# Mutating a nanobody against an archaeal methyltransferase-domain protein

The target was a methyltransferase type 11 domain-containing protein from a Thermoproteota archaeon. The nanobody's site centred on a loop of mixed hydrophobic, polar and acidic residues, bordered by strands and helices.

Target sequence: MLSIGYRLLYSYVDSFRLTKVAHYSRLLRVIRYLPPLRTVVDIGAGYGIISDLIHLAVGTLYLIEKNPVLLEKIRSKTHEFENVETILADALNLPFTDDFADLVYFHDSFDEISDKVLALQEAERIIKRGGYLAVLDWDRGRLTTRIKEILLRRMGFPVNCWNLKEITSVIKGTGLRIMVARSNIDGSMTILAKKEKS

Starting nanobody: QVKLQESGGGLVQPGESLTLSCAVSVRDFSSYFMGWYRQAPGKQREMVASISSRGRTSYLDSVKGRFTVSRDNTKNTVKLQMNSLKPEDTAIYYCNALRVDEDRPSNYWGQGTQVTVSS

The predicted pose of the binder on its target:
Amino acid sequence: MLSIGYRLLYSYVDSFRLTKVAHYSRLLRVIRYLPPLRTVVDIGAGYGIISDLIHLAVGTLYLIEKNPVLLEKIRSKTHEFENVETILADALNLPFTDDFADLVYFHDSFDEISDKVLALQEAERIIKRGGYLAVLDWDRGRLTTRIKEILLRRMGFPVNCWNLKEITSVIKGTGLRIMVARSNIDGSMTILAKKEKS
Amino acid sequence: QVKLQESGGGLVQPGESLTLSCAVSVRDFSSYFMGWYRQAPGKQREMVASISSRGRTSYLDSVKGRFTVSRDNTKNTVKLQMNSLKPEDTAIYYCNALRVDEDRPSNYWGQGTQVTVSS
């Protein structure tokens, strides 16, 4: 029930293809300089706003979503893509073996996760040695993000945005090495981290 | 061939307990992520509880503290202890075995067992 405003917002965003390209370009700026990505995990895929574009850039894309209504909408968009798998699962207990993925990413999903530390620990567990973590979300260090957070909470979204320092501190605590950590002018942040080979 | 067989469902009164069991005939059972899912009439299937190959558990918020998932890797079984049952817990409960490795996911479902909590 708390997702009514969320459904309306994402239905509007999904209807505009230029918005999809903008969301995809945020992730593309992170991954285009990485080695080829065979196995990629999208945690909290939401309404799958970028899933129909990102799968073109990766070997196999796994879309993780705990909300069955959202997952069914993703599945209806992606069922024809041979390299996309949808999984109903909790970010806090991921159904992958250790050292599975070349890239695990959170794209506008991290702010809604209740136990961000545990989610990052799970992400680290499933990242291959030499693989990557990306977090692309809104930076609470920006005034525009704080205003957006207040408005979204009033609409019933269970958002709890963190600032760049908070997130990078937890990522370092998992043992991942920060490669990129920046607060962007548009109120977003971009984090790229690497899991050591040994 | 892989088989998942649920048992232990039934009709109970509010506040009572049930234990669901899932017998899993799969090679290398200990490597599988196991889950209990449920589907009430007119609703989407939802994850109720999961237990990883290492024994780590996760629960749907509405069942936390009432339900406990466990596995026995020597008997290839997964159990769901359901305490303090409520009418909203009425559903078909499914066992799921999932392993995602580099080739493709191995994803197996049981046929389900009905749990009915009288209102």
């Amino acid at each position: 029930m708390l997702s009514i405003g969320y459904r309306l917002l994402y239905s509007y965003v999904d209807s505009f293809r230029l918005t999809k390209v903008a969301h995809y370009s945020r992730l593309l700026r992170v991954i285009r300089y990485l080695p080829p990505l065979r196995t990629v995990v999208d945690i909290g895929a939401g309404y799958g706003i970028i899933s129909d574009l990102i799968h073109l850039a990766v070997g196999t894309l796994y879309l993780i979503e705990k909300n069955p209504v959202l997952l069914e909408k993703i599945r209806s968009k992606t069922h024809e893509f041979e390299n996309v798998e949808t999984i109903l699962a909790d970010a806090l207990n991921l159904p992958f073996t250790d050292d599975f993925a070349d890239l695990v990413y959170f794209h506008d999903s991290f702010d809604e996760i209740s136990d961000k530390v545990l989610a990052l620990q799970e992400a680290e567990r499933i990242i291959k040695r030499g693989g990557y973590l990306a977090v692309l979300d809104w930076d609470r260090g920006r005034l525009t993000t704080r205003i957006k957070e207040i408005l979204l909470r009033r609409m019933g979204f269970p958002v709890n945005c963190w600032n760049l320092k908070e997130i990078t501190s937890v990522i370092k605590g998992t043992g991942l090495r920060i490669m990129v950590a920046r607060s962007n002018i548009d109120g977003s942040m971009t984090i790229l981290a690497k899991k050591e080979k040994s | 061939q892989v088989k998942l067989q649920e048992s232990g469902g039934g009709l109970v009164q509010p506040g009572e307990s049930l234990t669901l069991s899932c017998a899993v005939s799969v090679r290398d059972f200990s490597s599988y992520f196991m889950g209990w899912y449920r589907q009430a009439p007119g609703k989407q299937r939802e994850m109720v509880a999961s237990i990883s190959s290492r024994g780590r558990t996760s629960y749907l918020d509405s069942v936390k503290g009432r339900f406990t998932v466990s596995r026995d890797n020597t008997k290839n079984t997964v159990k769901l202890q359901m305490n303090s049952l409520k009418p909203e817990d009425t559903a078909i409960y499914y066992c799921n075995a999932l392993r995602v490795d580099e080739d493709r996911p191995s994803n197996y479902w049981g046929q389900g067992t009905q749990v009915t909590v009288s209102s």

All structures and outcomes described here were predicted by a model, and none was checked in the laboratory. Numbering is sequential along each chain and follows no antibody scheme.

At the start, the binder's CDR2 met target D90, N93 and D98, while F33 of CDR1 rested on target N93, L94 and P95. CDR3 covered target Y62, P95, F96 and F100 and reached target R38 and K128. Each candidate was made from the best design so far, called the baseline, and compared with it.

## D101->S

Binder D101, in CDR3, only grazed target Y62 and F100. Replacing it with serine left computed binding about the same, and the baseline was kept. The serine brushed target T97 and F100, and binder R99 came to rest on target T97. The negative charge was apparently dispensable here.

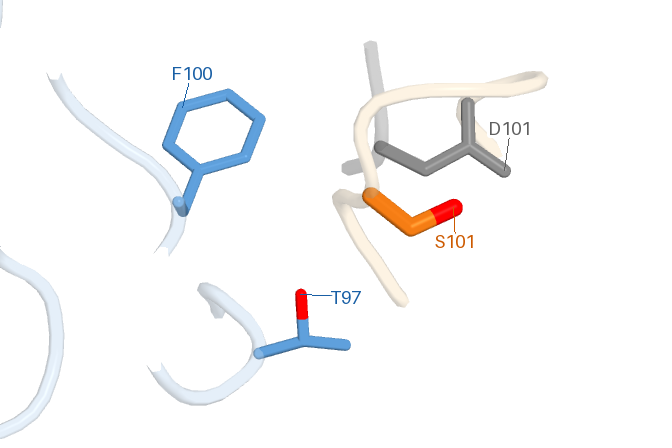
D101->S near target T97 and F100, with the old side chain in gray, the new one in orange and target residues in blue. The close-ups each come from a single predicted structure, whose polar contacts are dashed; the description keeps to bonds found in a majority of the models.

## S52->N/L98->Y/V100->P

Binder S52 in CDR2 lightly touched target N93. In CDR3, L98 lay against target P95, and V100 against target Y62, F96 and F100. The triple mutant was far less likely to bind, by the model, and had no reliable placement. Proline may have distorted CDR3, or tyrosine crowded the interface, but the effects could not be separated.

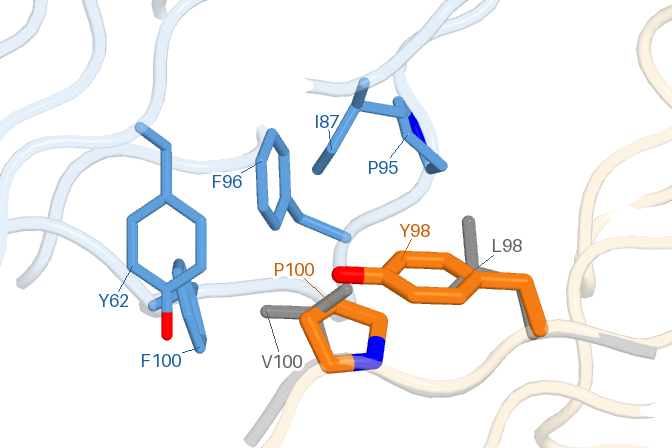
L98->Y and V100->P with target Y62, I87, P95, F96 and F100.

## S58->K

In CDR2, binder S58 hydrogen-bonded to target D90 and sat against target N93. Lysine was predicted to impair binding severely, and the model could not settle on a complex. Although its charge would complement an aspartate, lysine was probably too long for a spot that suited a short hydroxyl side chain.

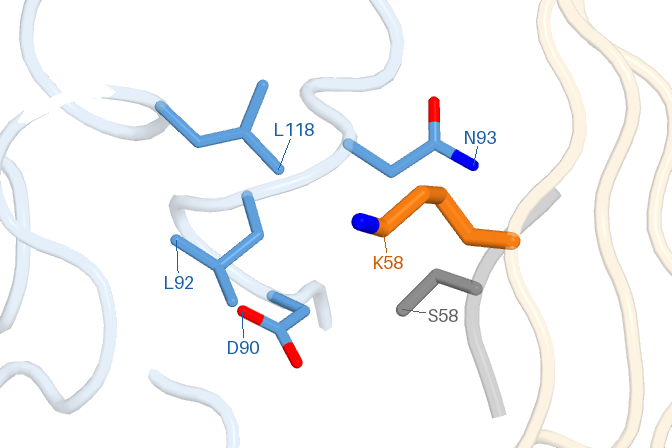
S58->K with target D90, L92, N93 and L118.

## S50->V/S58->R/E102->Q

The binder's CDR2 serines S50 and S58 hydrogen-bonded to target N93 and D90, respectively, and E102 in CDR3 formed salt bridges with target R38 and K128. Computed binding went down sharply, leaving no dependable bound structure. Losing the serine hydroxyls was a plausible cause, though no mutation was isolated.

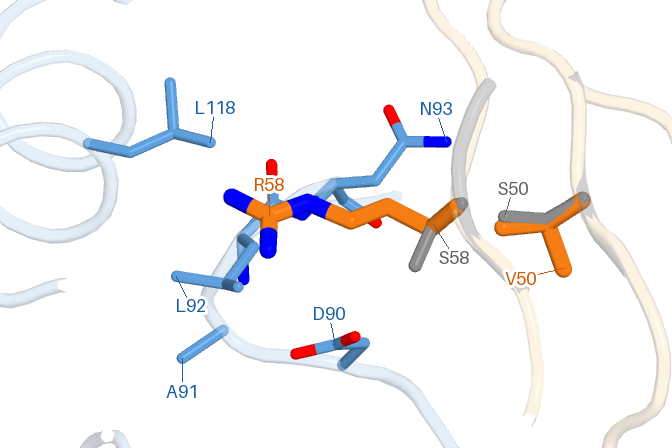
S50->V and S58->R laid onto the baseline's pose, with target D90, A91, L92, N93 and L118.

## D101->I

This candidate put isoleucine at binder D101, which skimmed target Y62 and F100. It was expected to be a weaker binder, and its position on the target was uncertain. Since serine had been tolerated, the problem was more likely hydrophobic bulk or branching than loss of charge.

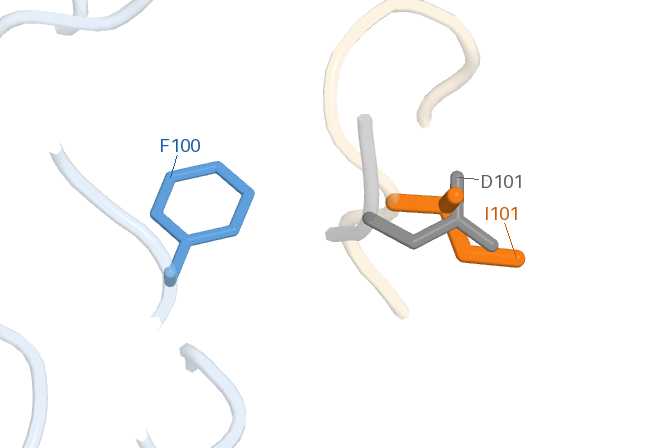
D101->I beside target F100.

## F33->L/S50->W/S58->E

Binder F33 covered target N93, L94 and P95, while binder S50 and S58 hydrogen-bonded to target N93 and D90. The modelled interaction got much weaker, and no trustworthy arrangement emerged. A lost aromatic ring, a bulky tryptophan or a carboxylate facing target D90 could each have contributed.

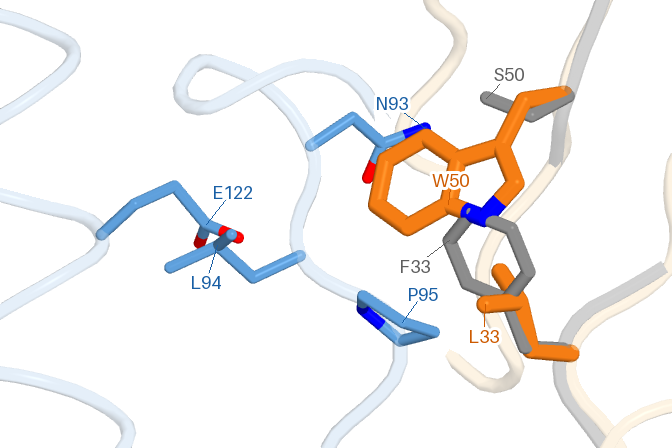
F33->L and S50->W superposed on the baseline's pose, with target N93, L94, P95 and E122.

## S50->G

Glycine removed the side chain of binder S50, a hydrogen-bond partner of target N93. By the model, this candidate was less likely to bind, and it could not be placed with confidence. Glycine adds no bulk, so the result suggested that the hydroxyl mattered, or that extra backbone freedom was costly.

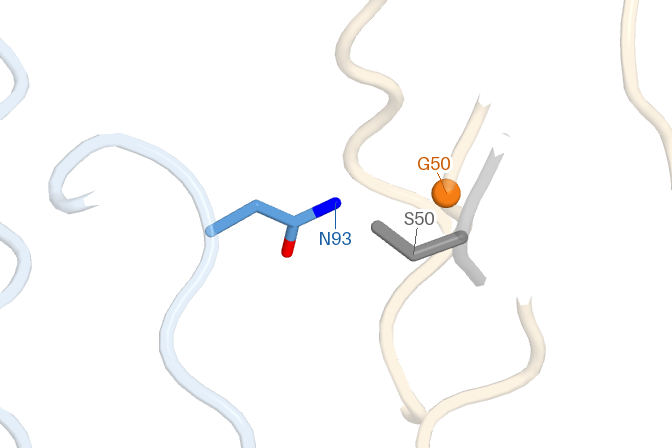
S50->G beside target N93.

## S50->D

Aspartate put a charge where binder S50 hydrogen-bonded to target N93. Computed binding fell steeply, with no clear bound pose. Polarity alone did not seem sufficient: a carboxylate is larger than a hydroxyl, is costly to bury and normally cannot donate a hydrogen bond.

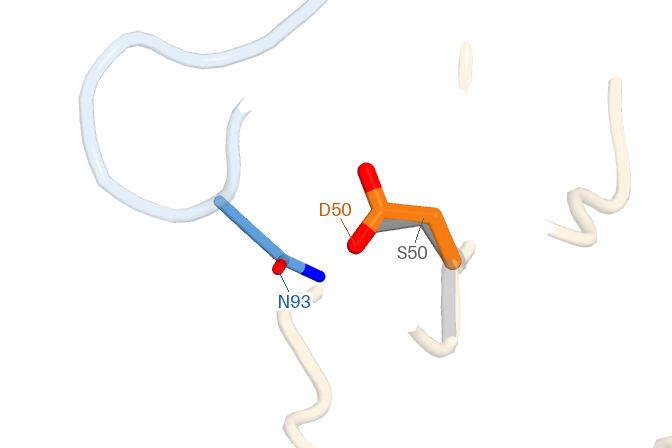
S50->D laid onto the baseline's pose, beside target N93.

## V100->M

Binder V100 sat on the aromatic patch formed by target Y62, F96 and F100. With methionine, the modelled interaction was essentially unchanged, so the baseline stood. The new residue touched target Y62, I87, P95 and F96 and made backbone hydrogen bonds with target P95 and T97. Lost packing on target F100 and a more flexible side chain may have offset those gains.

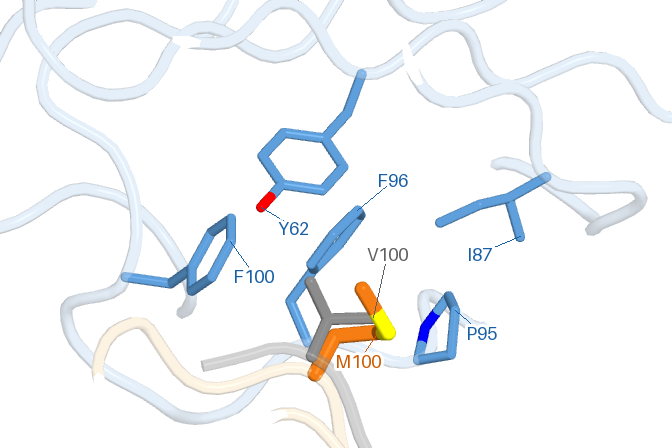
V100->M with target Y62, I87, P95, F96 and F100.

## V100->I

Isoleucine added a carbon to binder V100, which contacted target Y62, F96 and F100. The mutation was predicted to improve binding and entered the baseline. Isoleucine kept the aromatic contacts and also reached target I87. Methionine had reached it too, so the benefit probably came from filling more space while keeping valine's rigid, branched shape.

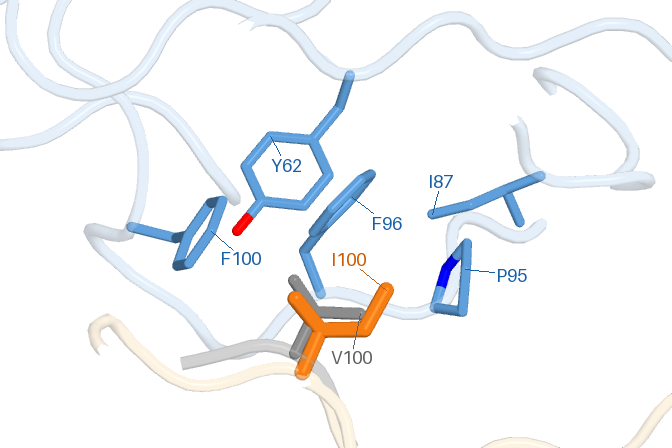
V100->I with target Y62, I87, P95, F96 and F100.

## E102->P

In the new baseline, binder E102 formed a salt bridge with target R38. Proline made little difference to computed binding and was not adopted. Its ring leaned on target F100, so nonpolar contact may have compensated for the salt bridge, or the bridge may have been worth little.

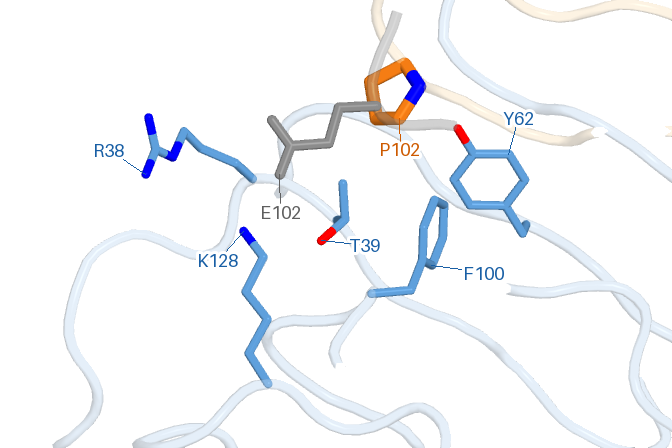
E102->P with target R38, T39, Y62, F100 and K128.

## I100->A

Alanine shortened binder I100, which nestled against target Y62, I87, F96 and F100. The result was expected to be a far weaker binder, and the model found no convincing complex. A methyl group was presumably too small to cover this hydrophobic patch.

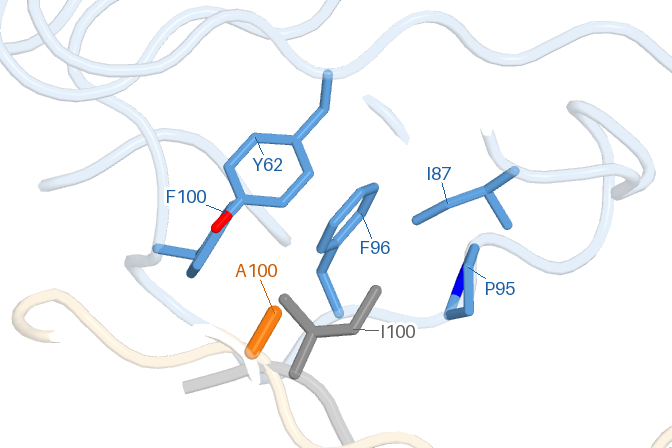
I100->A with target Y62, I87, P95, F96 and F100.

## R56->V

Binder R56, in CDR2, lay against target N93, hydrogen-bonded to it through the backbone and formed a salt bridge with target E122. Valine weakened the modelled interaction. Only the backbone bond survived at this position. Elsewhere, binder Y37 lost its hydrogen bond to the backbone of target L88, binder S58 gained packing on target D90, and binder I100 gained a backbone bond with target P95. The losses, including the salt bridge, apparently outweighed the gains.

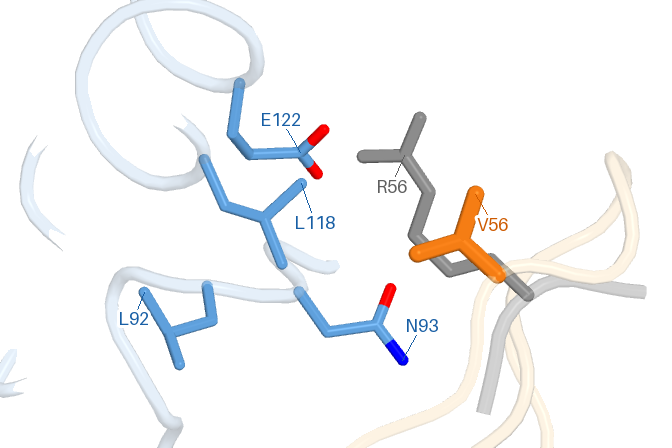
R56->V with target L92, N93, L118 and E122.

## P105->F

Binder P105, in CDR3, had no consistent contact with the target. With phenylalanine, computed binding went up greatly, and this candidate became the baseline. The ring only grazed target E85 and I87. Binder S58 settled against target D90 and binder D101 against target T97, while binder I100 lost contact with target I87. These small shifts did not explain so large a gain; removing proline may have let CDR3 adopt a better shape.

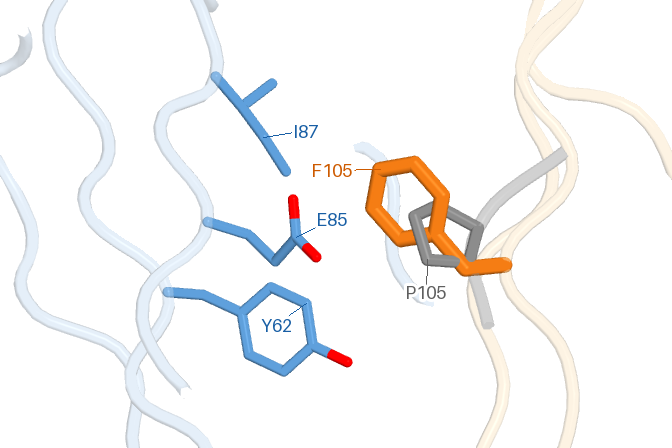
P105->F with target Y62, E85 and I87.

## F33->W/S52->T/R56->Y

Binder F33 rested on target N93, L94 and P95, binder S52 brushed target N93, and binder R56 engaged target N93 and E122. Together, the mutations were predicted to impair binding heavily, and the pose became unreliable. Crowding around target N93 and loss of the salt bridge were both possible causes.

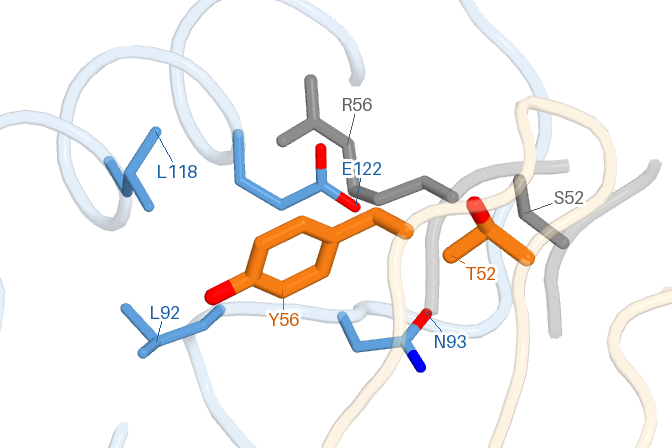
S52->T and R56->Y with target L92, N93, L118 and E122.

## R56->Y

Here tyrosine alone replaced binder R56, the partner of target N93 and E122. The model made this candidate less likely to bind. Like valine, tyrosine kept the backbone hydrogen bond to target N93 but lost the packing and salt bridge, suggesting that arginine's reach and charge mattered. The decline was smaller than in the preceding triple mutant, so F33->W, S52->T or both had probably added harm.

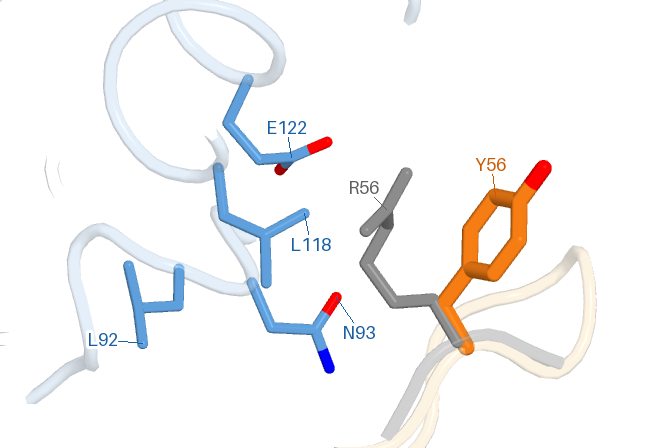
R56->Y with target L92, N93, L118 and E122.

## R99->Y/E102->R/S106->L

In the binder's CDR3, R99 and S106 made no lasting target contact, while E102 lay against target R38 and formed salt bridges with it and target K128. This candidate was expected to be a stronger binder, and all three mutations were carried forward.

Binder Y99 rested on target T97, and binder L106 had no steady partner. Binder R102 hydrogen-bonded to the backbone of target D99 and lay on target F100, although it was close to the like-charged target R38. The new contacts may have outweighed that repulsion, but no single mutation could be credited.

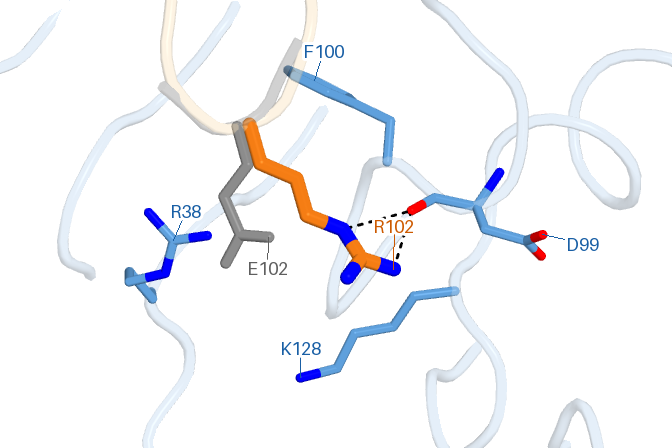
E102->R with target R38, D99, F100 and K128.

## D101->Y

By this point, binder D101 sat against target T97. Tyrosine made the modelled interaction much weaker. It scarcely reached target T97, which also lost its packing with binder Y99 and its backbone hydrogen bond with binder I100. The large ring probably displaced this stretch of CDR3, consistent with the earlier tolerance of serine but not isoleucine.

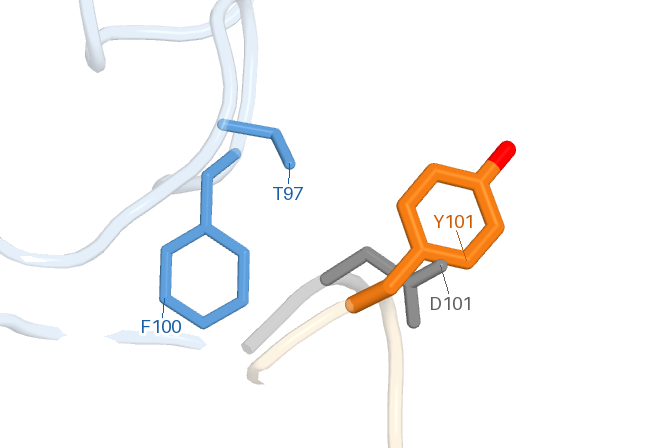
D101->Y with target T97 and F100.

## The resulting design and what the target favored

The best design carried R99->Y/V100->I/E102->R/P105->F/S106->L. It was predicted to bind far better than the starting nanobody, and its interface was modelled with confidence.

Final sequence: QVKLQESGGGLVQPGESLTLSCAVSVRDFSSYFMGWYRQAPGKQREMVASISSRGRTSYLDSVKGRFTVSRDNTKNTVKLQMNSLKPEDTAIYYCNALYIDRDRFLNYWGQGTQVTVSS

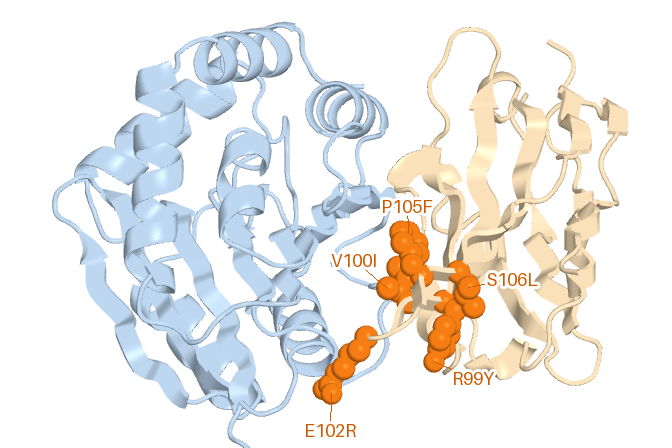
The final complex, with the target in pale blue, the binder in pale orange and side chains that differ from the start as orange spheres.

Around target D90 and N93, the predictions favored the binder's original residues: small hydroxyl side chains at S50 and S58, and the long, positive R56 reaching target E122. Binder F33 covered target N93 to P95, though it was only mutated in combinations. Binder Y37 on target L88, Q44 on target E72 and R54 paired with target D98 also formed part of the interface but were never varied.

In CDR3, the predictions favored a medium-sized, branched hydrophobic residue at binder position 100, with isoleucine doing best against target Y62, F96 and F100. They strongly preferred phenylalanine to proline at binder position 105. Binder position 101 suited a small polar residue, position 102 did not need to be acidic, and Y99, R102 and L106 were supported only as a set.

By the model, the binder changes to avoid were glycine or aspartate at 50, long charged side chains at 58, valine or tyrosine at 56, alanine at 100 and bulky hydrophobic or aromatic residues at 101.